The binder covered a mixed surface on an RNA-binding S4 domain-containing protein from the FCB group: a charged helix with its flanking loops, a turn between strands, and a C-terminal stretch rich in aromatic and acidic residues.

Target sequence: MRLDIFLKNTGLIKQRSEAKRACDAGRVQIGGQQAKASHAVVVGEQIHIATPSRLLDIEVLGIPERPPSRRDRRRFYRILREEYLDPYEDLSF

Starting design, a 92-residue helical minibinder: NKELIKFVEDFYKENKEILYEDQILTIDAILRLLFKVSEKETIKEKYELIRERHRQFSNEPSVGSENNPEYRKNAEMFDEFMDRLAELIEQQ

Backbone model:
Amino acid sequence: MRLDIFLKNTGLIKQRSEAKRACDAGRVQIGGQQAKASHAVVVGEQIHIATPSRLLDIEVLGIPERPPSRRDRRRFYRILREEYLDPYEDLSF
Amino acid sequence: NKELIKFVEDFYKENKEILYEDQILTIDAILRLLFKVSEKETIKEKYELIRERHRQFSNEPSVGSENNPEYRKNAEMFDEFMDRLAELIEQQ
Repeated sequence: MRLDIFLKNTGLIKQRSEAKRACDAGRVQIGGQQAKASHAVVVGEQIHIATPSRLLDIEVLGIPERPPSRRDRRRFYRILREEYLDPYEDLSF
Repeated sequence: NKELIKFVEDFYKENKEILYEDQILTIDAILRLLFKVSEKETIKEKYELIRERHRQFSNEPSVGSENNPEYRKNAEMFDEFMDRLAELIEQQ
């Protein structure tokens, strides 16, 4: 399964076009290197994902053959590390 | 700010299924501004800072835009929302 489809199907990134852009921008990494959107995901891989709201490290537990239900999404990965970000933190209101 | 807040909340409700994460964070920042600040010139100033920060998030559309037309269409929709909100803030 392509990495961009995996990210969308697991809900780690909401939209496939958003996931493709994140890969192309180097915000998704495997083994410390930029991962291609077309990368074939393998069980046991550790994926680093930087989104505007989170820094994530996940381990792949399974490959969904079809988009899973919202409840079943968590079966396909394990969160190793998660840090939440506020990109507007410095704009004091 | 009730009218401005309603405009933003209505936009979110209508589009939440297609909004990207950076767009949702920008909407959240806008709502935090509008709930906290009532002075028009301060709203204008801080809203422009939010718009600039959002532009930095989306500053990469040229790399993937030819090969990602869904992203481009979505980004244009959100830019139109932000422009309309700027007009509404000015008309207060």

All structures and binding changes were computed, and none was checked by measurement. Each mutant was made from the current lead, initially the starting design, and compared with it.

## Mutant 1: I24D

Ile24, in binder helix 2, only grazed target Lys14. The predicted verdict on I24D was a large setback. The mutant could not be placed reliably on the target. So slight a contact hardly explains this, but aspartate may have disturbed the binder's own helix or hydrophobic packing.

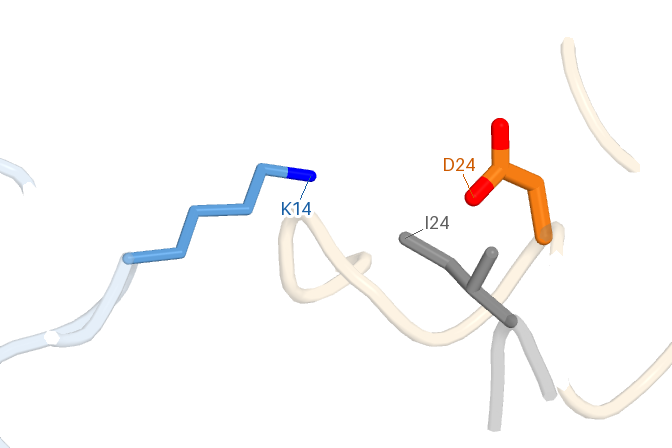
I24D laid onto the earlier pose, with the old side chain gray, the new one orange and target Lys14 blue. The close-ups each come from a single predicted structure, whose polar contacts are dashed; only those that persist from model to model count as bonds in the text.

## Mutant 2: D22E

Asp22, in binder helix 2, rested against target Pro52, near the like charge of Glu18. Carrying D22E, the binder was predicted to be about as strong as the current lead, which stayed. Glutamate kept both neighbours, so its extra length apparently added little in this setting.

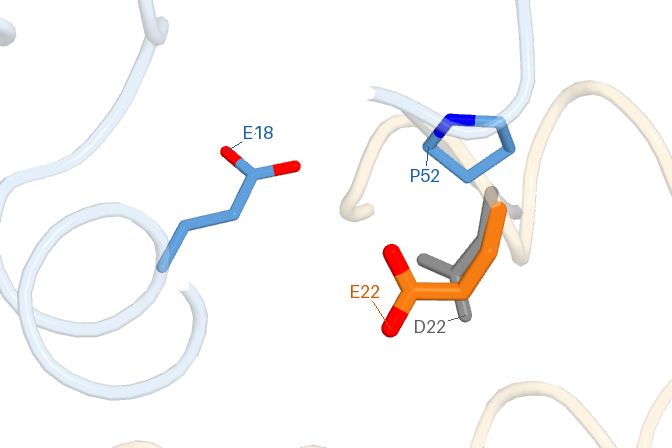
D22E beside target Glu18 and Pro52.

## Mutant 3: K36G

Lys36, further along binder helix 2, lay against target Phe93. Versus the current lead, K36G was predicted to bind about equally well, and it was not kept. Glycine made no lasting contact, and binder Arg32 also left Phe93, suggesting that both contacts with the ring were dispensable.

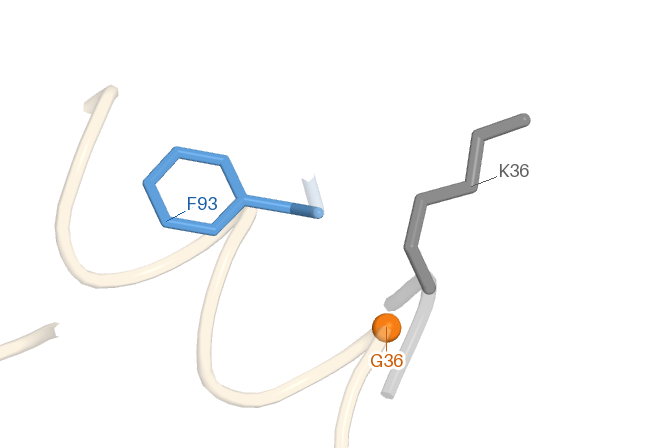
K36G beside target Phe93.

## Mutant 4: I18K

Ile18, in binder helix 1, brushed target Gln15. Put simply, I18K left the modelled binder sticking much as before, and it was set aside. Lysine only skimmed target Lys14 and Gln15, so the position was probably too peripheral for the charge to matter.

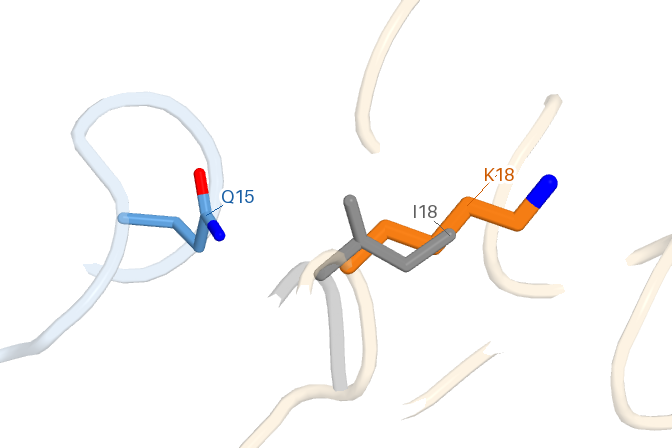
I18K near target Gln15.

## Mutant 5: E21R

Glu21, at the start of binder helix 2, hydrogen-bonded to target Thr51 and Ser53, including the Ser53 backbone. Its own backbone bonded to target Glu18, despite their like charges. With E21R applied, predicted binding was reduced, and the current lead stood.

Arginine found no stable partner and the binder shifted, pulling its Tyr20 off the target and bringing its Arg55 near the like charge of target Arg21. New contacts with target Pro52 and Arg27 did not compensate. A long cation presumably could not replace a hydrogen-bond acceptor at this turn.

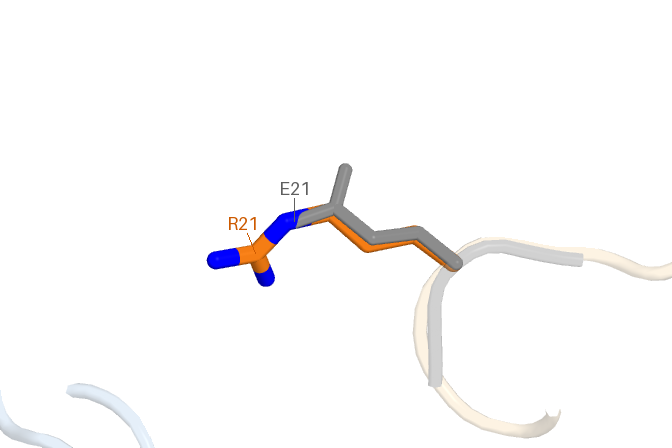
E21R with the old binder laid onto the new pose and no target residue close enough to draw.

## Mutant 6: R32M and R53F

Arg32, in binder helix 2, formed a salt bridge with target Asp86 and touched Phe93. Arg53, in helix 3, paired with target Asp90, bonded to the Pro87 backbone and leaned on Tyr88. Modelling R32M with R53F suggested poorer binding, so neither was kept.

Met32 still touched target Phe93, and Phe53 met Tyr88 and Leu91, but both salt bridges and the backbone bond were gone, as was binder Glu21's bond to target Thr51. The acidic stretch probably preferred cationic partners, though neither mutation could be blamed alone.

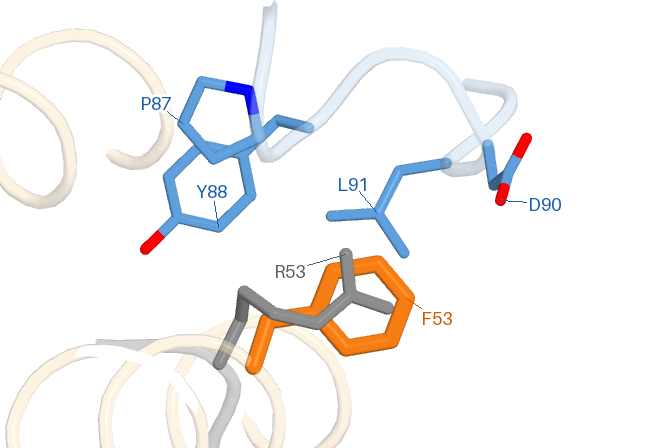
R53F among target Pro87, Tyr88, Asp90 and Leu91.

## Mutant 7: E21Q

This mutation put an amide in place of the binder carboxylate that bonded to target Thr51 and Ser53. In summary, E21Q was a large predicted setback and was dropped. No dependable bound arrangement emerged. Glutamate's charge probably mattered, since glutamine is similar in size but a weaker acceptor. The contacts did not explain why it fared worse than arginine.

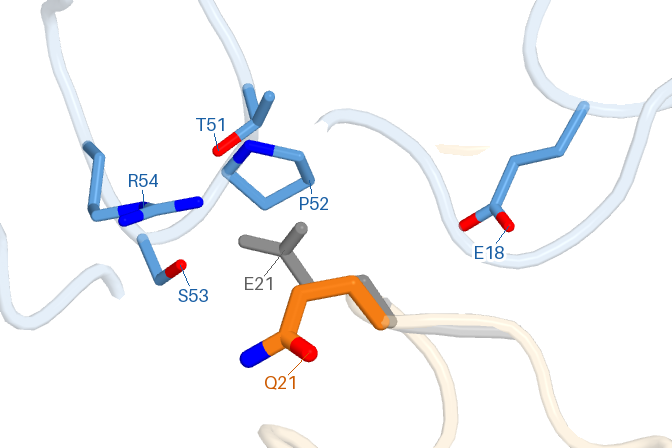
E21Q laid onto the earlier pose, with target Glu18, Thr51, Pro52, Ser53 and Arg54.

## Mutant 8: Y20E and F57L

Tyr20, in a binder loop, lay against target Gln15 and Glu18 and hydrogen-bonded to Ser17. Phe57, in helix 3, covered target Pro87 and Tyr88. Carrying Y20E and F57L, the binder was expected to be weaker than the current lead, which remained.

Glu20 held no contact, Leu57 met target Pro52 and Pro87, and the binder moved, breaking its Glu21 bonds to target Glu18 and Thr51. Repulsion from Glu18 or the loss of either ring could have been responsible.

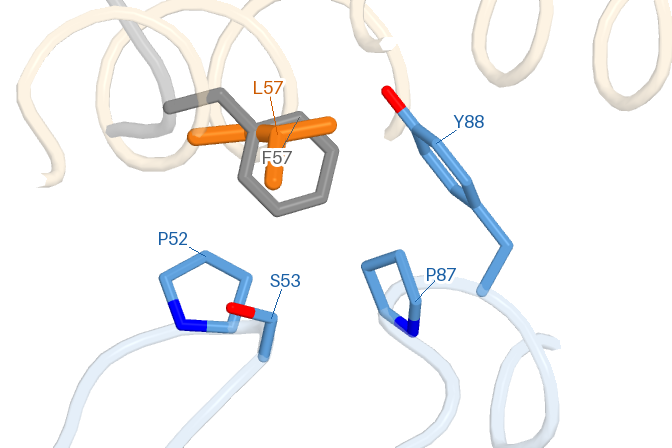
F57L with the old binder laid onto the new pose, beside target Pro52, Ser53, Pro87 and Tyr88.

## Mutant 9: N68D

Asn68, in the loop before binder helix 4, touched target Ser17 and bonded to its backbone. Versus the current lead, N68D bound about equally well in the prediction and was not adopted. Aspartate lost the bond, and binder Lys46 left target Phe93. Meanwhile binder Glu60 and Ser62 gained contacts around target Asp24, Ala25 and Arg27, perhaps offsetting the losses.

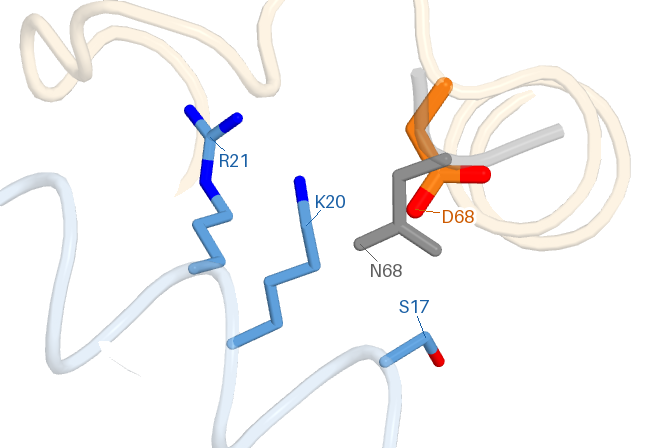
N68D near target Ser17, Lys20 and Arg21.

## Mutant 10: L25V and P61Q

Leu25, in binder helix 2, sat against target Pro52, Ser53 and Pro87, while Pro61, in helix 3, scarcely reached target Arg21. Put simply, L25V and P61Q were predicted to make the binder stick more tightly, and this mutant became the current lead.

Val25 nestled against target Pro87 and Tyr88. Gln61 lay along target Arg27, hydrogen-bonding through both backbone and side chain, and binder Tyr71 gained a bond to the target Ser17 backbone. The gain could have come from valine's compact fit, glutamine's polar reach or both.

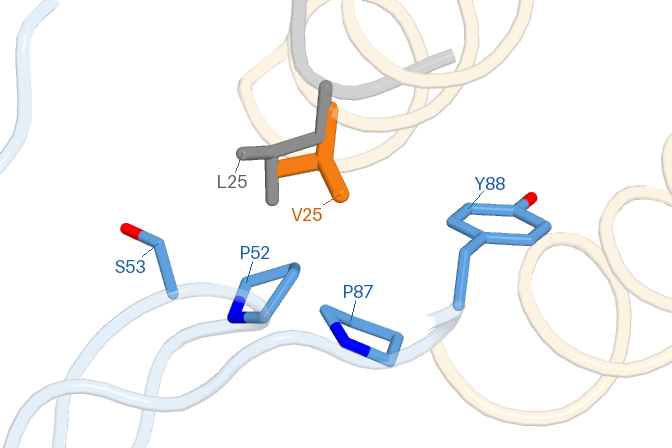
L25V among target Pro52, Ser53, Pro87 and Tyr88.

## Mutant 11: L19S

Leu19, in the loop after binder helix 1, bonded through its backbone to target Gln15. With L19S applied, computed binding was sharply reduced, and the mutation was discarded.

Serine lost that bond. Binder Tyr20 also left target Glu18, Asp22 lost a salt bridge to target Arg21, and Tyr71 lost its bond to target Ser17. Since serine has the same backbone, leucine's hydrophobic bulk had probably held the loop in shape.

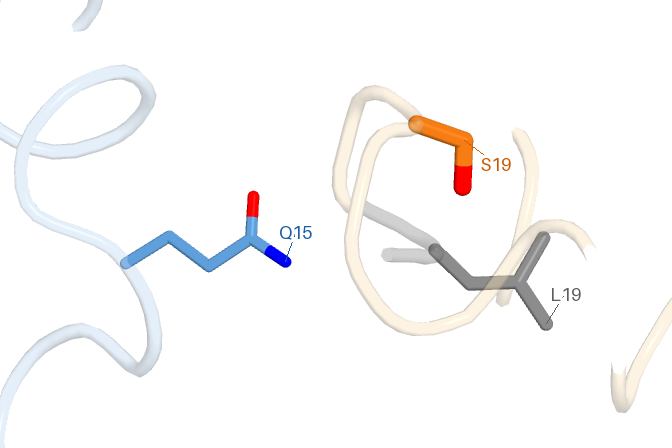
L19S beside target Gln15.

## Mutant 12: D22E

In the current lead, binder Asp22 still sat by target Pro52 and Glu18, but now also paired with Arg21. Modelling D22E here suggested better binding, and it was carried forward with L25V and P61Q.

Glutamate kept the same partners, while binder Tyr20 lost its bond to target Ser17, so the contacts alone did not explain the gain. The longer side chain may have improved the geometry of the salt bridge, which was absent when the same mutation proved neutral in mutant 2.

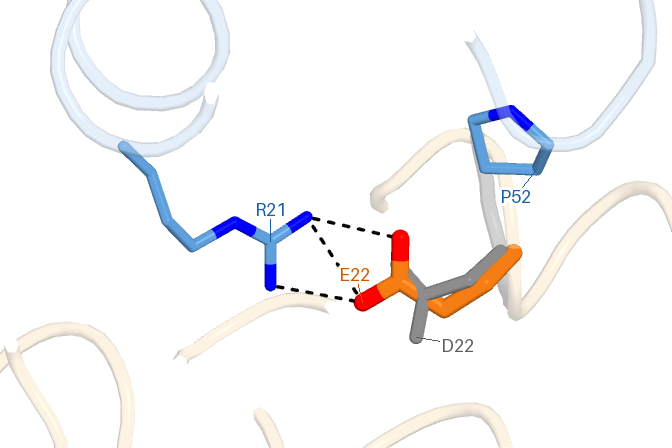
D22E beside target Arg21 and Pro52.

## Mutant 13: Y20F and V25L

Binder Tyr20 now rested on target Gln15, Glu18 and Arg21, and binder Val25 on target Pro87 and Tyr88. The predicted verdict on Y20F with V25L was a setback, and both were dropped.

Phe20 kept the same neighbours. Leu25 returned to target Pro52, Ser53 and Pro87 without reaching Tyr88, against which binder Thr26 also stopped packing. A looser fit around that ring was a plausible cause, although the missing hydroxyl at position 20 could not be excluded.

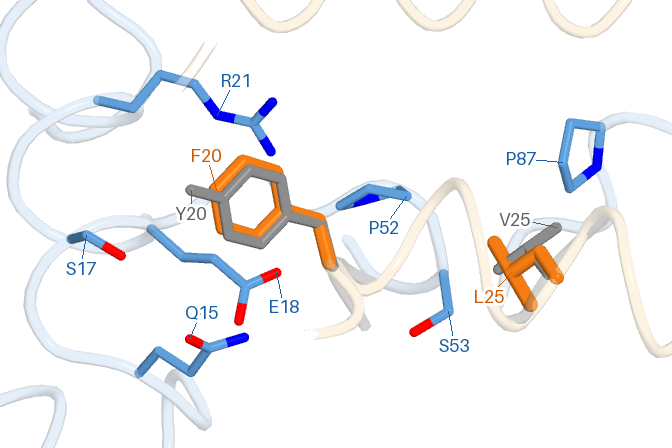
Y20F and V25L with target Gln15, Ser17, Glu18, Arg21, Pro52, Ser53 and Pro87.

## Mutant 14: T26W and A29E

Thr26 and Ala29, a turn apart in binder helix 2, both touched target Tyr88, and the threonine hydrogen-bonded to it. Carrying T26W and A29E, the binder was predicted to be far weaker than the current lead, which held. Its position on the target was too uncertain to assign contacts. Tryptophan may have crowded Tyr88, or glutamate may have been repelled by the acidic residues around it.

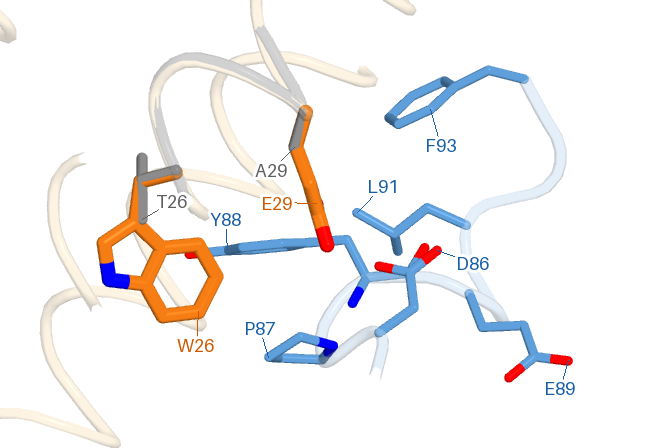
T26W and A29E laid onto the earlier pose, with target Asp86, Pro87, Tyr88, Glu89, Leu91 and Phe93.

## Mutant 15: L49G and R53M

In binder helix 3, Leu49 and Arg53 both touched target Leu91, and the arginine also engaged Asp90, Tyr88 and the Pro87 backbone. Versus the current lead, L49G with R53M was predicted to bind worse and was not kept.

Gly49 lost contact, while Met53 retained the packing without the polar bonds. As in mutant 6, removing this arginine accompanied a decline, but glycine could also have contributed by loosening the helix or covering less of Leu91.

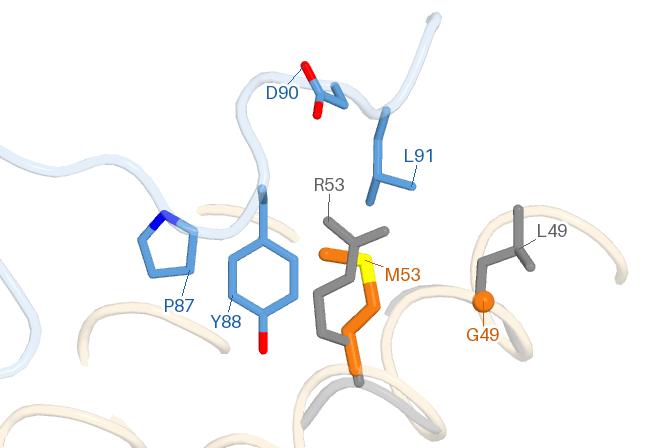
L49G and R53M near target Pro87, Tyr88, Asp90 and Leu91.

## Mutant 16: Y71F

Tyr71, in binder helix 4, lay against target Ser17 and Arg21 and bonded to the Ser17 backbone. With Y71F applied, predicted binding was maintained, and the current lead stayed. Phenylalanine kept the ring contacts without the bond, suggesting that the hydroxyl added little.

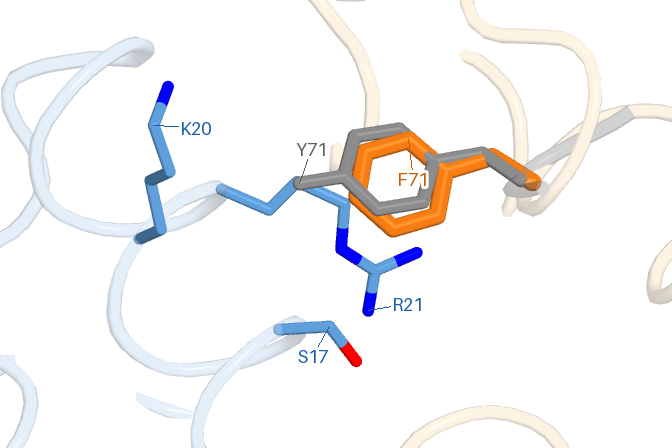
Y71F beside target Ser17, Lys20 and Arg21.

## What the predictions favored

The best design was mutant 12, carrying D22E, L25V and P61Q. It ranked far above the start, with a confidently predicted interface.

Final sequence: NKELIKFVEDFYKENKEILYEEQIVTIDAILRLLFKVSEKETIKEKYELIRERHRQFSNEQSVGSENNPEYRKNAEMFDEFMDRLAELIEQQ

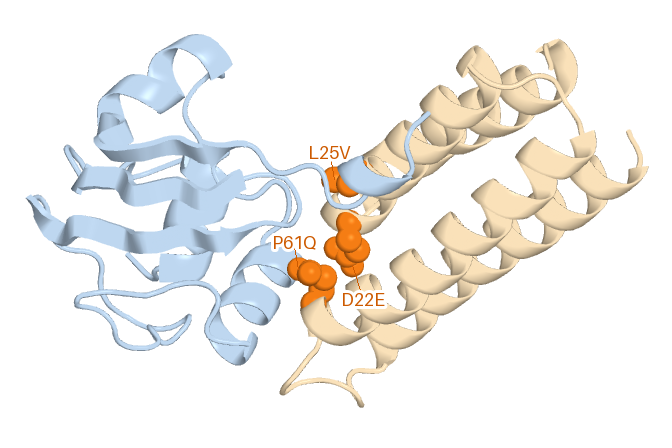
The final complex, with the target pale blue, the binder pale orange and the side chains that differ from the start as orange spheres.

At the target's helix and turn, the predictions favored glutamate at binder position 21, facing target Thr51 and Ser53, and leucine at 19, probably as support for the loop. Glutamate beat aspartate at 22 only when it paired with target Arg21. Isoleucine was strongly preferred to aspartate at binder position 24, despite little direct contact.

Evidence from paired mutations was less specific. It favored small side chains at binder positions 25, 26 and 29 around target Tyr88, and arginines at 32 and 53 opposite target Asp86 and Asp90. It also favored aromatic rings at binder positions 20 and 57, leucine at 49, and glutamine at 61 reaching target Arg27.

Binder positions 18, 36, 68 and 71 tolerated the substitutions tried. The predictions argued against neutralizing or reversing the charge at 21, putting small polar residues at 19 or 24, adding bulk and negative charge together beside target Tyr88, and trading the C-terminal salt bridges for hydrophobic contact alone.